User: What is the target, and where does the binder sit?

Advisor: It is a bacterial type-4 uracil-DNA glycosylase, an enzyme that removes uracil from DNA. The site is mostly helical, with nonpolar residues such as Ile120, Ala123 and Trp224 bordered by lysines and arginines. All structures and binding outcomes here are computed predictions, not measurements.

User: Here is the target: MASEDLSAHLEFFGELGVAGVRLEPDWRDRPAAEPPPSAAPAPAPPPQDLPPPAETLEAIRADLGNCTRCKLHGLGRRQIVFGVGNPDARLMFVGEAPGADEDLQGEPFVGRAGQLLTKIIEAIGLRRQDVYIANVIKCRPPNNRNPESDEVEQCERFLFRQIDTIRPTVIVALGKFAAQSLLRTTDPITRLRGREFRYRDAILMPTYHPAYLLRTPSAKREVWGDMKRVREILKGE

And the starting binder, an 81-residue minibinder: QSLADRLLAAAESLGLPDLAFDVRFFKAFFQSSGQERRADDDDDDDAADDDDDDEEESEEELEELRREMERELLEQLRRAQ

Modelled complex:
Amino acid sequence: MASEDLSAHLEFFGELGVAGVRLEPDWRDRPAAEPPPSAAPAPAPPPQDLPPPAETLEAIRADLGNCTRCKLHGLGRRQIVFGVGNPDARLMFVGEAPGADEDLQGEPFVGRAGQLLTKIIEAIGLRRQDVYIANVIKCRPPNNRNPESDEVEQCERFLFRQIDTIRPTVIVALGKFAAQSLLRTTDPITRLRGREFRYRDAILMPTYHPAYLLRTPSAKREVWGDMKRVREILKGE
Amino acid sequence: QSLADRLLAAAESLGLPDLAFDVRFFKAFFQSSGQERRADDDDDDDAADDDDDDEEESEEELEELRREMERELLEQLRRAQ
Repeated sequence: MASEDLSAHLEFFGELGVAGVRLEPDWRDRPAAEPPPSAAPAPAPPPQDLPPPAETLEAIRADLGNCTRCKLHGLGRRQIVFGVGNPDARLMFVGEAPGADEDLQGEPFVGRAGQLLTKIIEAIGLRRQDVYIANVIKCRPPNNRNPESDEVEQCERFLFRQIDTIRPTVIVALGKFAAQSLLRTTDPITRLRGREFRYRDAILMPTYHPAYLLRTPSAKREVWGDMKRVREILKGE
Repeated sequence: QSLADRLLAAAESLGLPDLAFDVRFFKAFFQSSGQERRADDDDDDDAADDDDDDEEESEEELEELRREMERELLEQLRRAQ
């Protein structure tokens, strides 16, 4: 059995090995040629301009302040890790919480898992400054423990406001906590990843967290497929 | 110059953006990933620890995966020519 029957990644891209993008029956990924159905003539809104954006990222950060809303503020954080990147990004990554390096530097995803995320962004053809990166939790939990439900409940509202301000086309939820928060579900990440959901007007793609990839190399194949789909969605825009 | 570097150059020269993407992802996952298994990375990001799979994978399994994906990239290049 010298078969190269690899995971769903290989089956998904097995036909690409034949002739790249020359497979004519690949209609599953061609809806980008369809104009939005909104070509129907909706009446124009009144002469009033659209309402201004509700908030700016700066206003959200100011409201967060030196936050004391959940117990994490008193449990050893060095600083709040709000988020970083393009406030008009088409692609937003959402992780779980700051680790030690993030807490020290004040930016999300700058440790080893963050370096892997940066390489993933570059593989898509983007730079870190072209996207927006944030976590559900903005304060480092002690000893990098998992966030607790009351901490998430107090903090996740700022994530939702960040998304509403940025209005990305695609959100990648990195790991269980980001996916479950945005989808309001208790399903495990293994059942969510790779499926396209909606969050407001964005496509939400759950996938494994980069920290999980550092210890579980076989998951790399699945994340590869998830991110290939993300790239296809962005190209359609 | 690694094989992945040569594959990327070939994909770009031949105008094969999907292959170039796959090669960049291969490089992101495998050219630095042999060092990702160091035991002393204890204060990195703390996400994904609640995922249900704590399965330990050997360096041999990682290398086998790398070879399989490398062969796929080479086959894609061969078929595009």

Is Phe26→Val/Phe29→Leu/Met69→Ala in the binder harmful or helpful?

Advisor: Helpful, the predictions say, so this design becomes the baseline. In the binder's second helix, Val26 still rests on target Trp224, while Leu29 keeps Ile120, Lys220 and Trp224 but gives up Leu116, Leu213 and Val223. Ala69, in the third helix, keeps Trp224 and loses Arg221. Smaller side chains may let the shifted helices settle better, though no single change can take the credit.

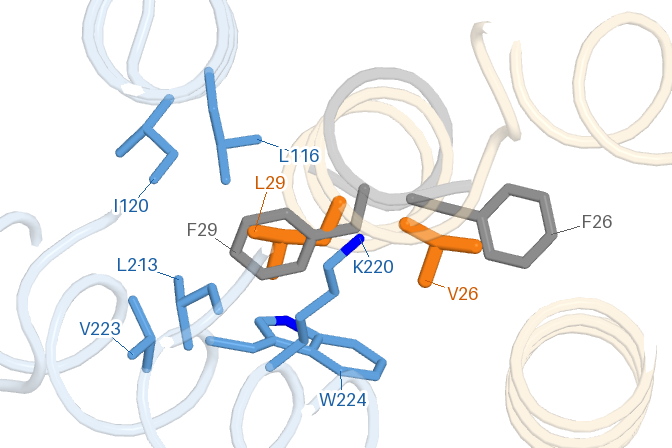
Phe29→Leu and Phe26→Val near target Ile120, Lys220 and Trp224, with old side chains gray, new ones orange and target residues blue. These views use one predicted model apiece and draw its polar contacts as dashes; the text goes by what most predictions agree on, which may be fewer bonds.

User: Would Asp42→Arg/Glu61→Tyr be a step backward?

Advisor: No, predicted binding more or less stands still, and the baseline stays. Loop residue 42, previously without a steady partner, gains a salt bridge to target Glu96 and hydrogen bonds to the backbone of Asn144 and Arg145. Tyr61 packs against Ser218, which glutamate only grazed. Ordering a flexible loop may cost what these contacts earn.

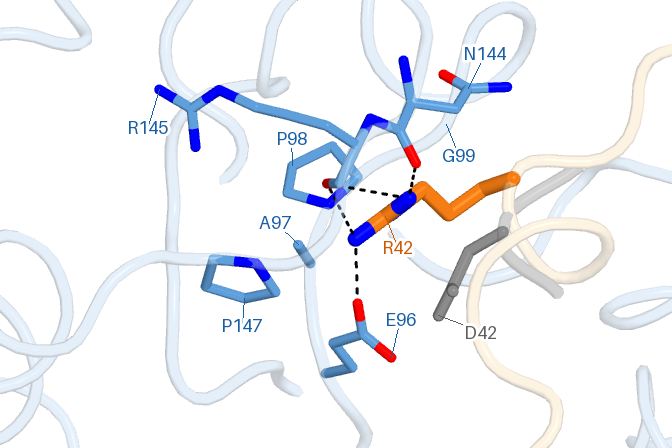
Asp42→Arg near target Glu96, Asn144 and Arg145, with the old binder laid onto the new pose.

User: Is binding preserved with Glu57→Trp/Glu68→His?

Advisor: No, it is predicted to fall, so neither change is kept. In the third helix, Trp57 adds target Ser218 to the existing Pro217 contact, while His68 loses glutamate's faint touch on Arg221. The pose shifts and binder Phe25 leaves Ile124, so bulk at the edge may disturb packing elsewhere.

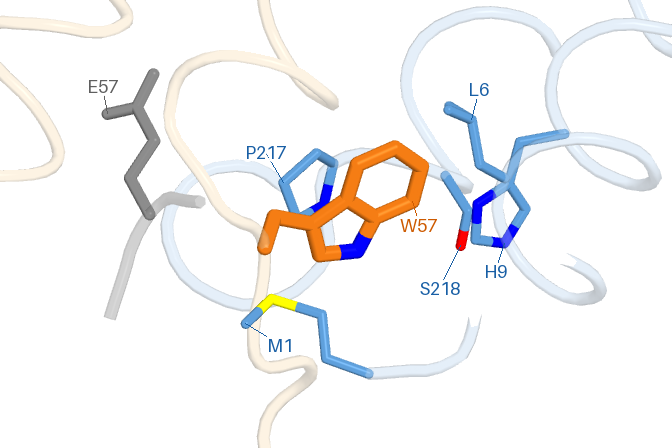
Asp-rich binder's Glu57→Trp change near target Pro217 and Ser218, with the old binder laid onto the new pose.

User: Is Asp41→Ile/Leu65→Asp an improvement over the baseline?

Advisor: No, it is modelled as on par, and the baseline holds. Loop residue 41 hardly meets the target in either form. Asp65 trades leucine's packing on target Pro217 and Ser218 for a salt bridge to Arg221, while binder Leu29 and Ala69 leave Trp224. The charge pair may offset the lost packing.

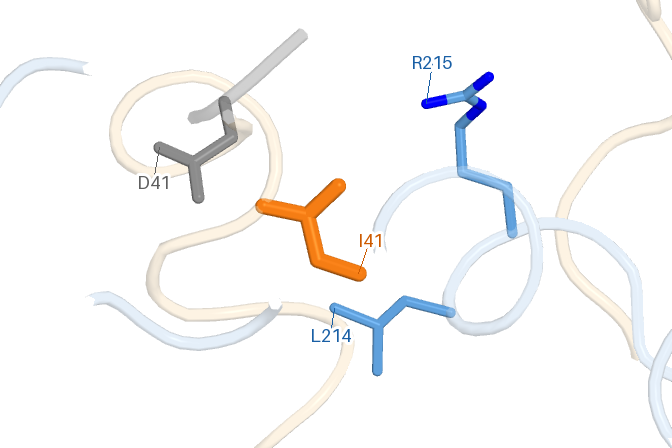
Asp41→Ile with target Leu214 and Arg215, the old binder laid onto the new pose.

User: Should Glu56→Ala/Ala69→Met be considered a downgrade?

Advisor: No, a predicted upgrade, and it becomes the baseline. Ala56 gives up only a glancing contact with target Arg215. The restored Met69 reaches Arg221 as well as Trp224, and binder Glu68 regains its salt bridge to Arg221, although Leu29 slips off Ile120 and Trp224. Methionine's reach may help in this setting, but so might removing the charge at 56.

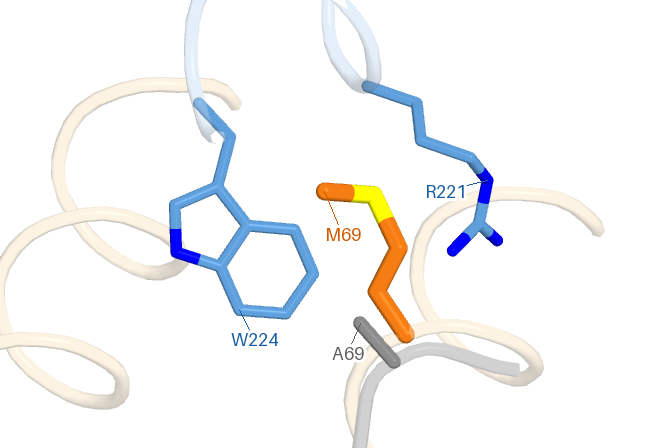
Ala69→Met beside target Arg221 and Trp224.

User: Is Ala28→Pro/Leu29→His harmful or helpful?

Advisor: Very harmful in the predictions, and it is dropped. In the baseline, Ala28 lies against target Lys119, and Leu29 meets Lys220 through packing and a backbone hydrogen bond. The variant cannot be placed reliably, so its contacts are unknown. Proline tends to break helices, and histidine brings polarity to a nonpolar position; either could be responsible.

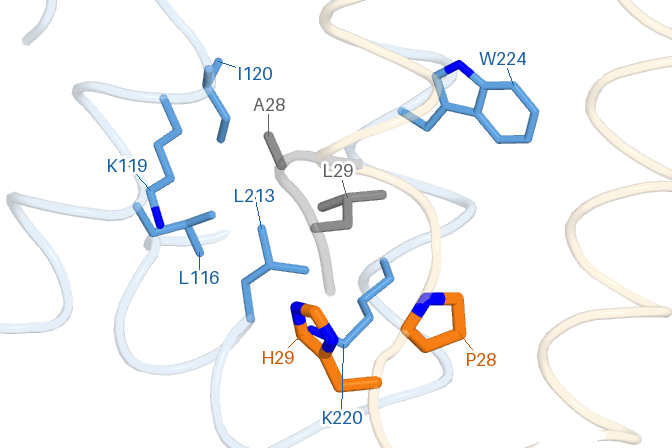
Leu29→His and Ala28→Pro near target Lys119, Ile120 and Lys220, with the variant laid onto the earlier pose.

User: Would Ser33→Asp/Glu72→Leu set this binder back?

Advisor: Yes, predicted binding worsens sharply, and the baseline stays. Loop residue 33 goes from brushing target Arg112 to a salt bridge with Lys220. But Leu72 forfeits glutamate's salt bridge to Arg221 for a marginal touch on Trp224, and binder Met69 also loses Arg221. That arginine may need an acidic partner on the third helix.

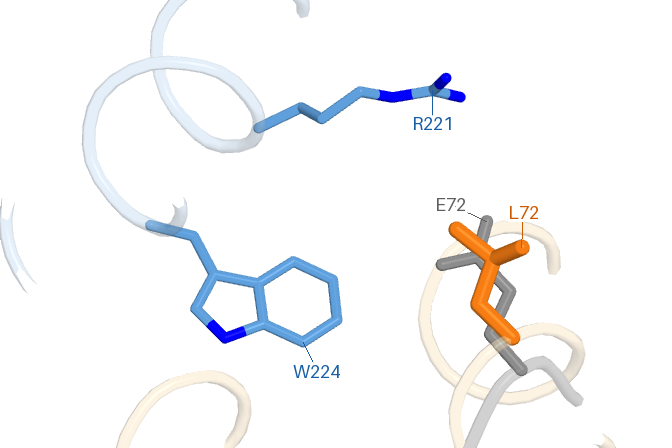
Glu72→Leu beside target Arg221 and Trp224.

User: Does binding survive Phe21→Met/Phe25→Leu intact?

Advisor: No, a large drop is predicted, so it is set aside. On the second helix, Met21 keeps target Ile124 and Arg231 but loses Ala123 and Lys228. Leu25 stays in the nonpolar patch, exchanging Val223 for Ile124 and Lys228, and binder Asp22 loses its side-chain hydrogen bond to Trp224. The missing ring at 21 is a plausible cause, though branched leucine may also fit poorly.

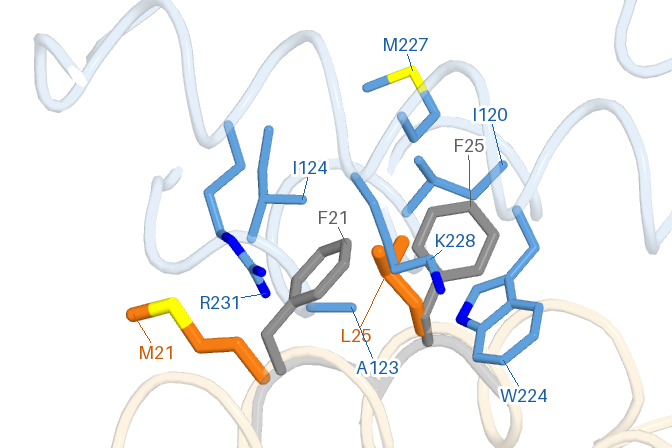
Phe25→Leu and Phe21→Met among target Ile120, Ala123, Ile124, Trp224 and Arg231.

User: Does Arg24→Trp/Glu36→Tyr/Leu73→Tyr improve on the baseline?

Advisor: No, it is a big predicted step backward and is discarded. In the baseline, Arg24 packs on target Ala123 and hydrogen-bonds to its backbone, Glu36 skims Arg112, and Leu73 rests on Trp224. No dependable pose emerges for the variant. The large rings may crowd the interface, but the cause cannot be assigned.

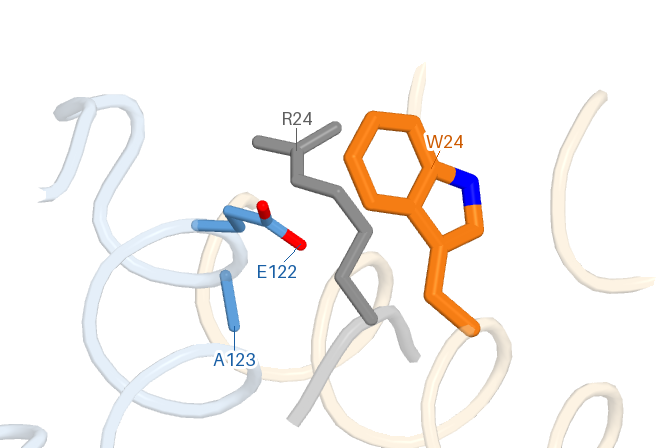
Arg24→Trp near target Glu122 and Ala123, with the variant laid onto the earlier pose.

User: Should we count Leu62→Phe/Met69→Ala as a downgrade?

Advisor: Yes, a large one by prediction, so the baseline is unchanged. Phe62 adds target Lys220 to its Pro217 contact, but Ala69 only grazes Arg221 and Trp224, and binder Glu68 loses its salt bridge. Ala69 has appeared in an improved design, so the ring may be propping the third helix away.

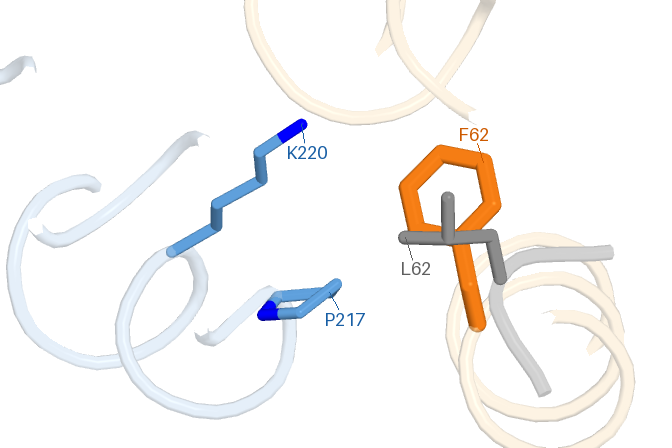
Leu62→Phe beside target Pro217 and Lys220.

User: Is Phe25→Met/Met69→Ala harmful or helpful?

Advisor: Helpful, as computed, and this becomes the baseline. Met25 keeps target Ile120, Ala123, Trp224 and Met227, losing Val223. Ala69 leaves Arg221 but packs on Trp224, and binder Leu29 returns to Ile120 and Trp224. Flexible methionine may mould to the patch better than a rigid ring. Since the previous design shares Met69→Ala, their gap comes from positions 25 and 62.

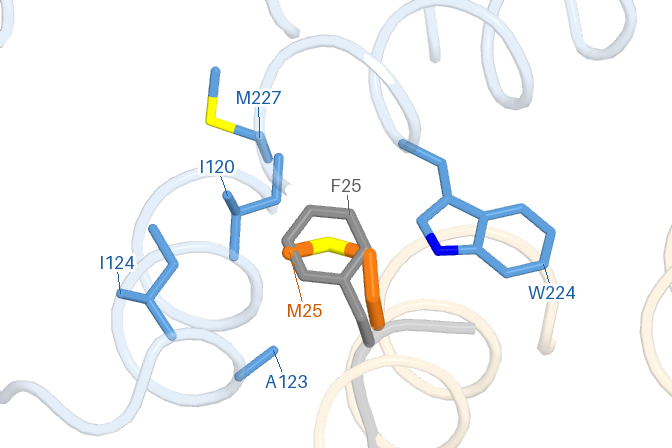
Phe25→Met among target Ile120, Ala123, Trp224 and Met227, with the old binder laid onto the new pose.

User: Would Phe21→Thr/Leu65→Ile be a step backward?

Advisor: Yes, modelled binding is much worse, and neither change is kept. Thr21 hydrogen-bonds to target Arg231 but abandons Ala123, Ile124 and Lys228. Ile65 moves from Pro217 to Ser218, and binder Arg24 loses its hydrogen bond. A small polar residue at 21 probably cannot replace the ring's broad packing.

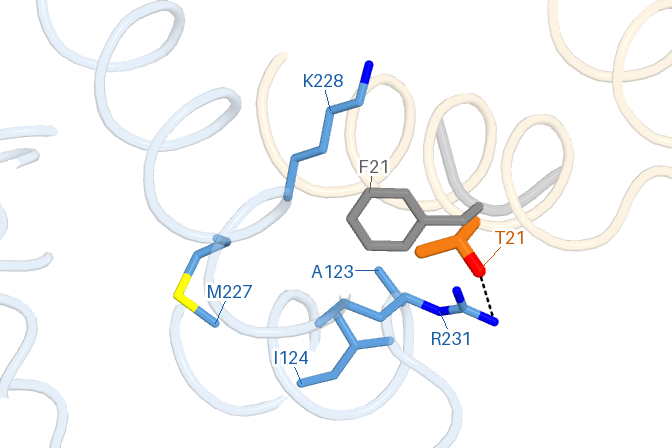
Phe21→Thr near target Ala123, Ile124, Lys228 and Arg231.

User: Is binding maintained with Ala28→Arg/Leu65→Ala?

Advisor: No, it is expected to weaken, so the baseline stands. Arg28 packs on target Lys119 as alanine did, but puts positive charges close together. Ala65 loses Pro217 with nothing in exchange, unlike the earlier aspartate. Either effect could explain the decline.

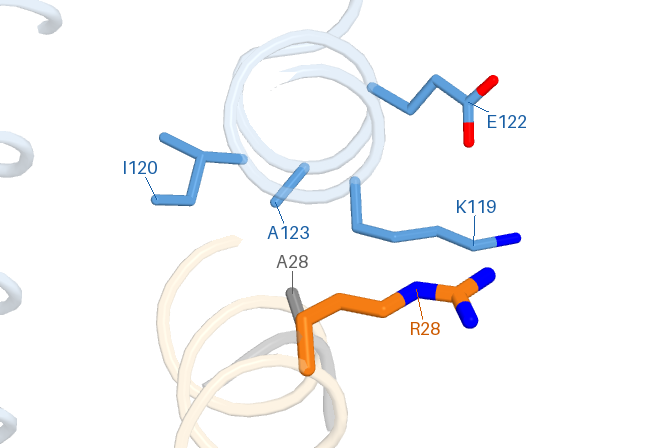
Ala28→Arg near target Lys119, Glu122 and Ala123.

User: Is Phe21→Tyr/Asp52→Phe better than the baseline?

Advisor: No, it is a predicted step back and is not adopted. Tyr21 keeps phenylalanine's partners and adds hydrogen bonds to the backbone of target Met227 and Lys228. Loop residue 52, formerly free, packs on Ile189, Thr190, Tyr208 and Tyr212. The pose shifts, but these gains do not explain the result.

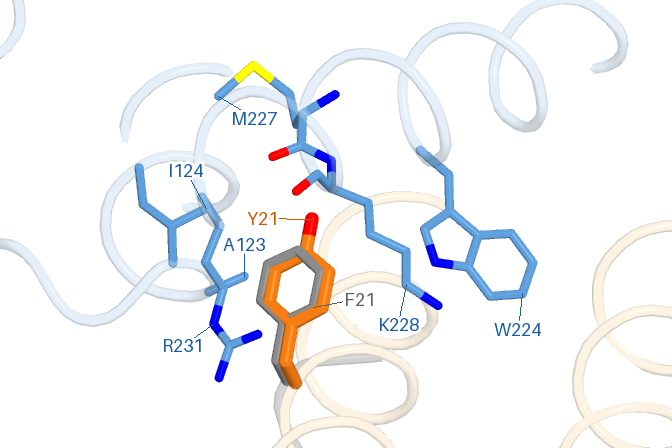
Phe21→Tyr among target Ala123, Ile124, Met227, Lys228 and Arg231.

User: Should Glu12→Leu/Ala47→Leu/Leu73→Phe be considered a downgrade?

Advisor: Yes, the predictions make it one, and the baseline remains. Positions 12, in the first helix, and 47, in the loop, have no steady target contact before or after. Phe73 packs on target Trp224 as leucine did, but binder Leu29 loses Ile120 and Arg24 loses its hydrogen bond. The larger ring may nudge the binder out of place.

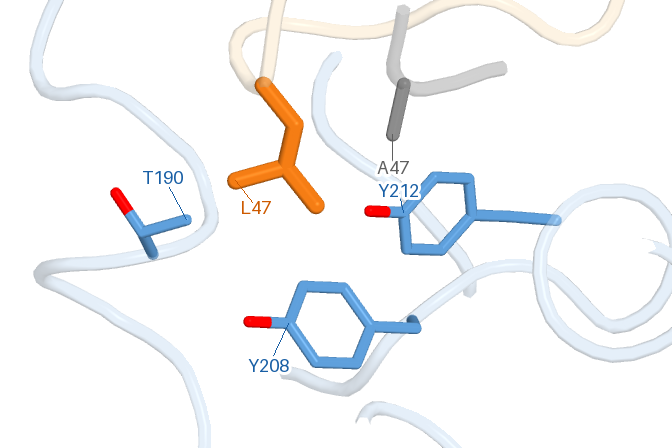
Ala47→Leu with target Thr190, Tyr208 and Tyr212, the old binder laid onto the new pose.

User: Which design comes out best overall?

Advisor: The one carrying Phe25→Met/Phe26→Val/Phe29→Leu/Glu56→Ala/Met69→Ala. It is predicted to bind far better than the start, with a confidently modelled interface.

Its sequence is: QSLADRLLAAAESLGLPDLAFDVRMVKALFQSSGQERRADDDDDDDAADDDDDDEAESEEELEELRREAERELLEQLRRAQ

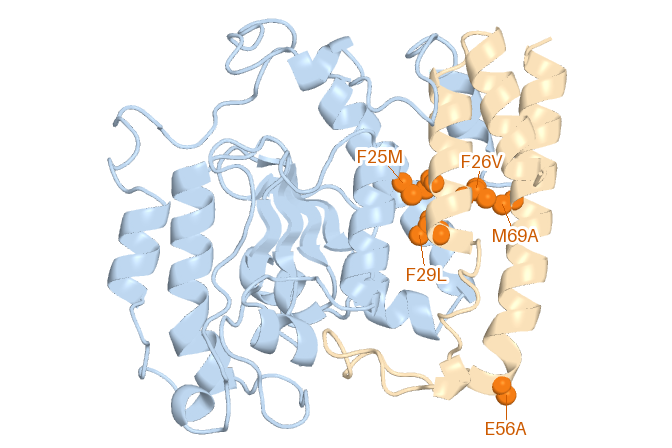
The final complex, with the target pale blue, the binder pale orange and side chains that differ from the start as orange spheres.

User: So what does this target want from a binder?

Advisor: The predictions favor a second helix with phenylalanine at 21, against target Ala123, Ile124, Lys228 and Arg231, followed by nonaromatic, hydrophobic Met25, Val26 and Leu29 around Trp224. The third helix adds Leu62 and Leu65 on Pro217 and Leu73 on Trp224; position 69 takes alanine or methionine, depending on context. At the edges, binder Asp18 pairs with Arg231 and Lys235, Asp22 with Lys228, and Glu72 with Arg221, while Arg24 hydrogen-bonds to the backbone of Ala123.

Because changes come in groups, the cautions are inferences. The predictions disfavor replacing Phe21, putting proline or arginine at 28, removing the charge at 72, and adding rings at 24, 62 or 73. Extra loop contacts bring no predicted gain in these designs.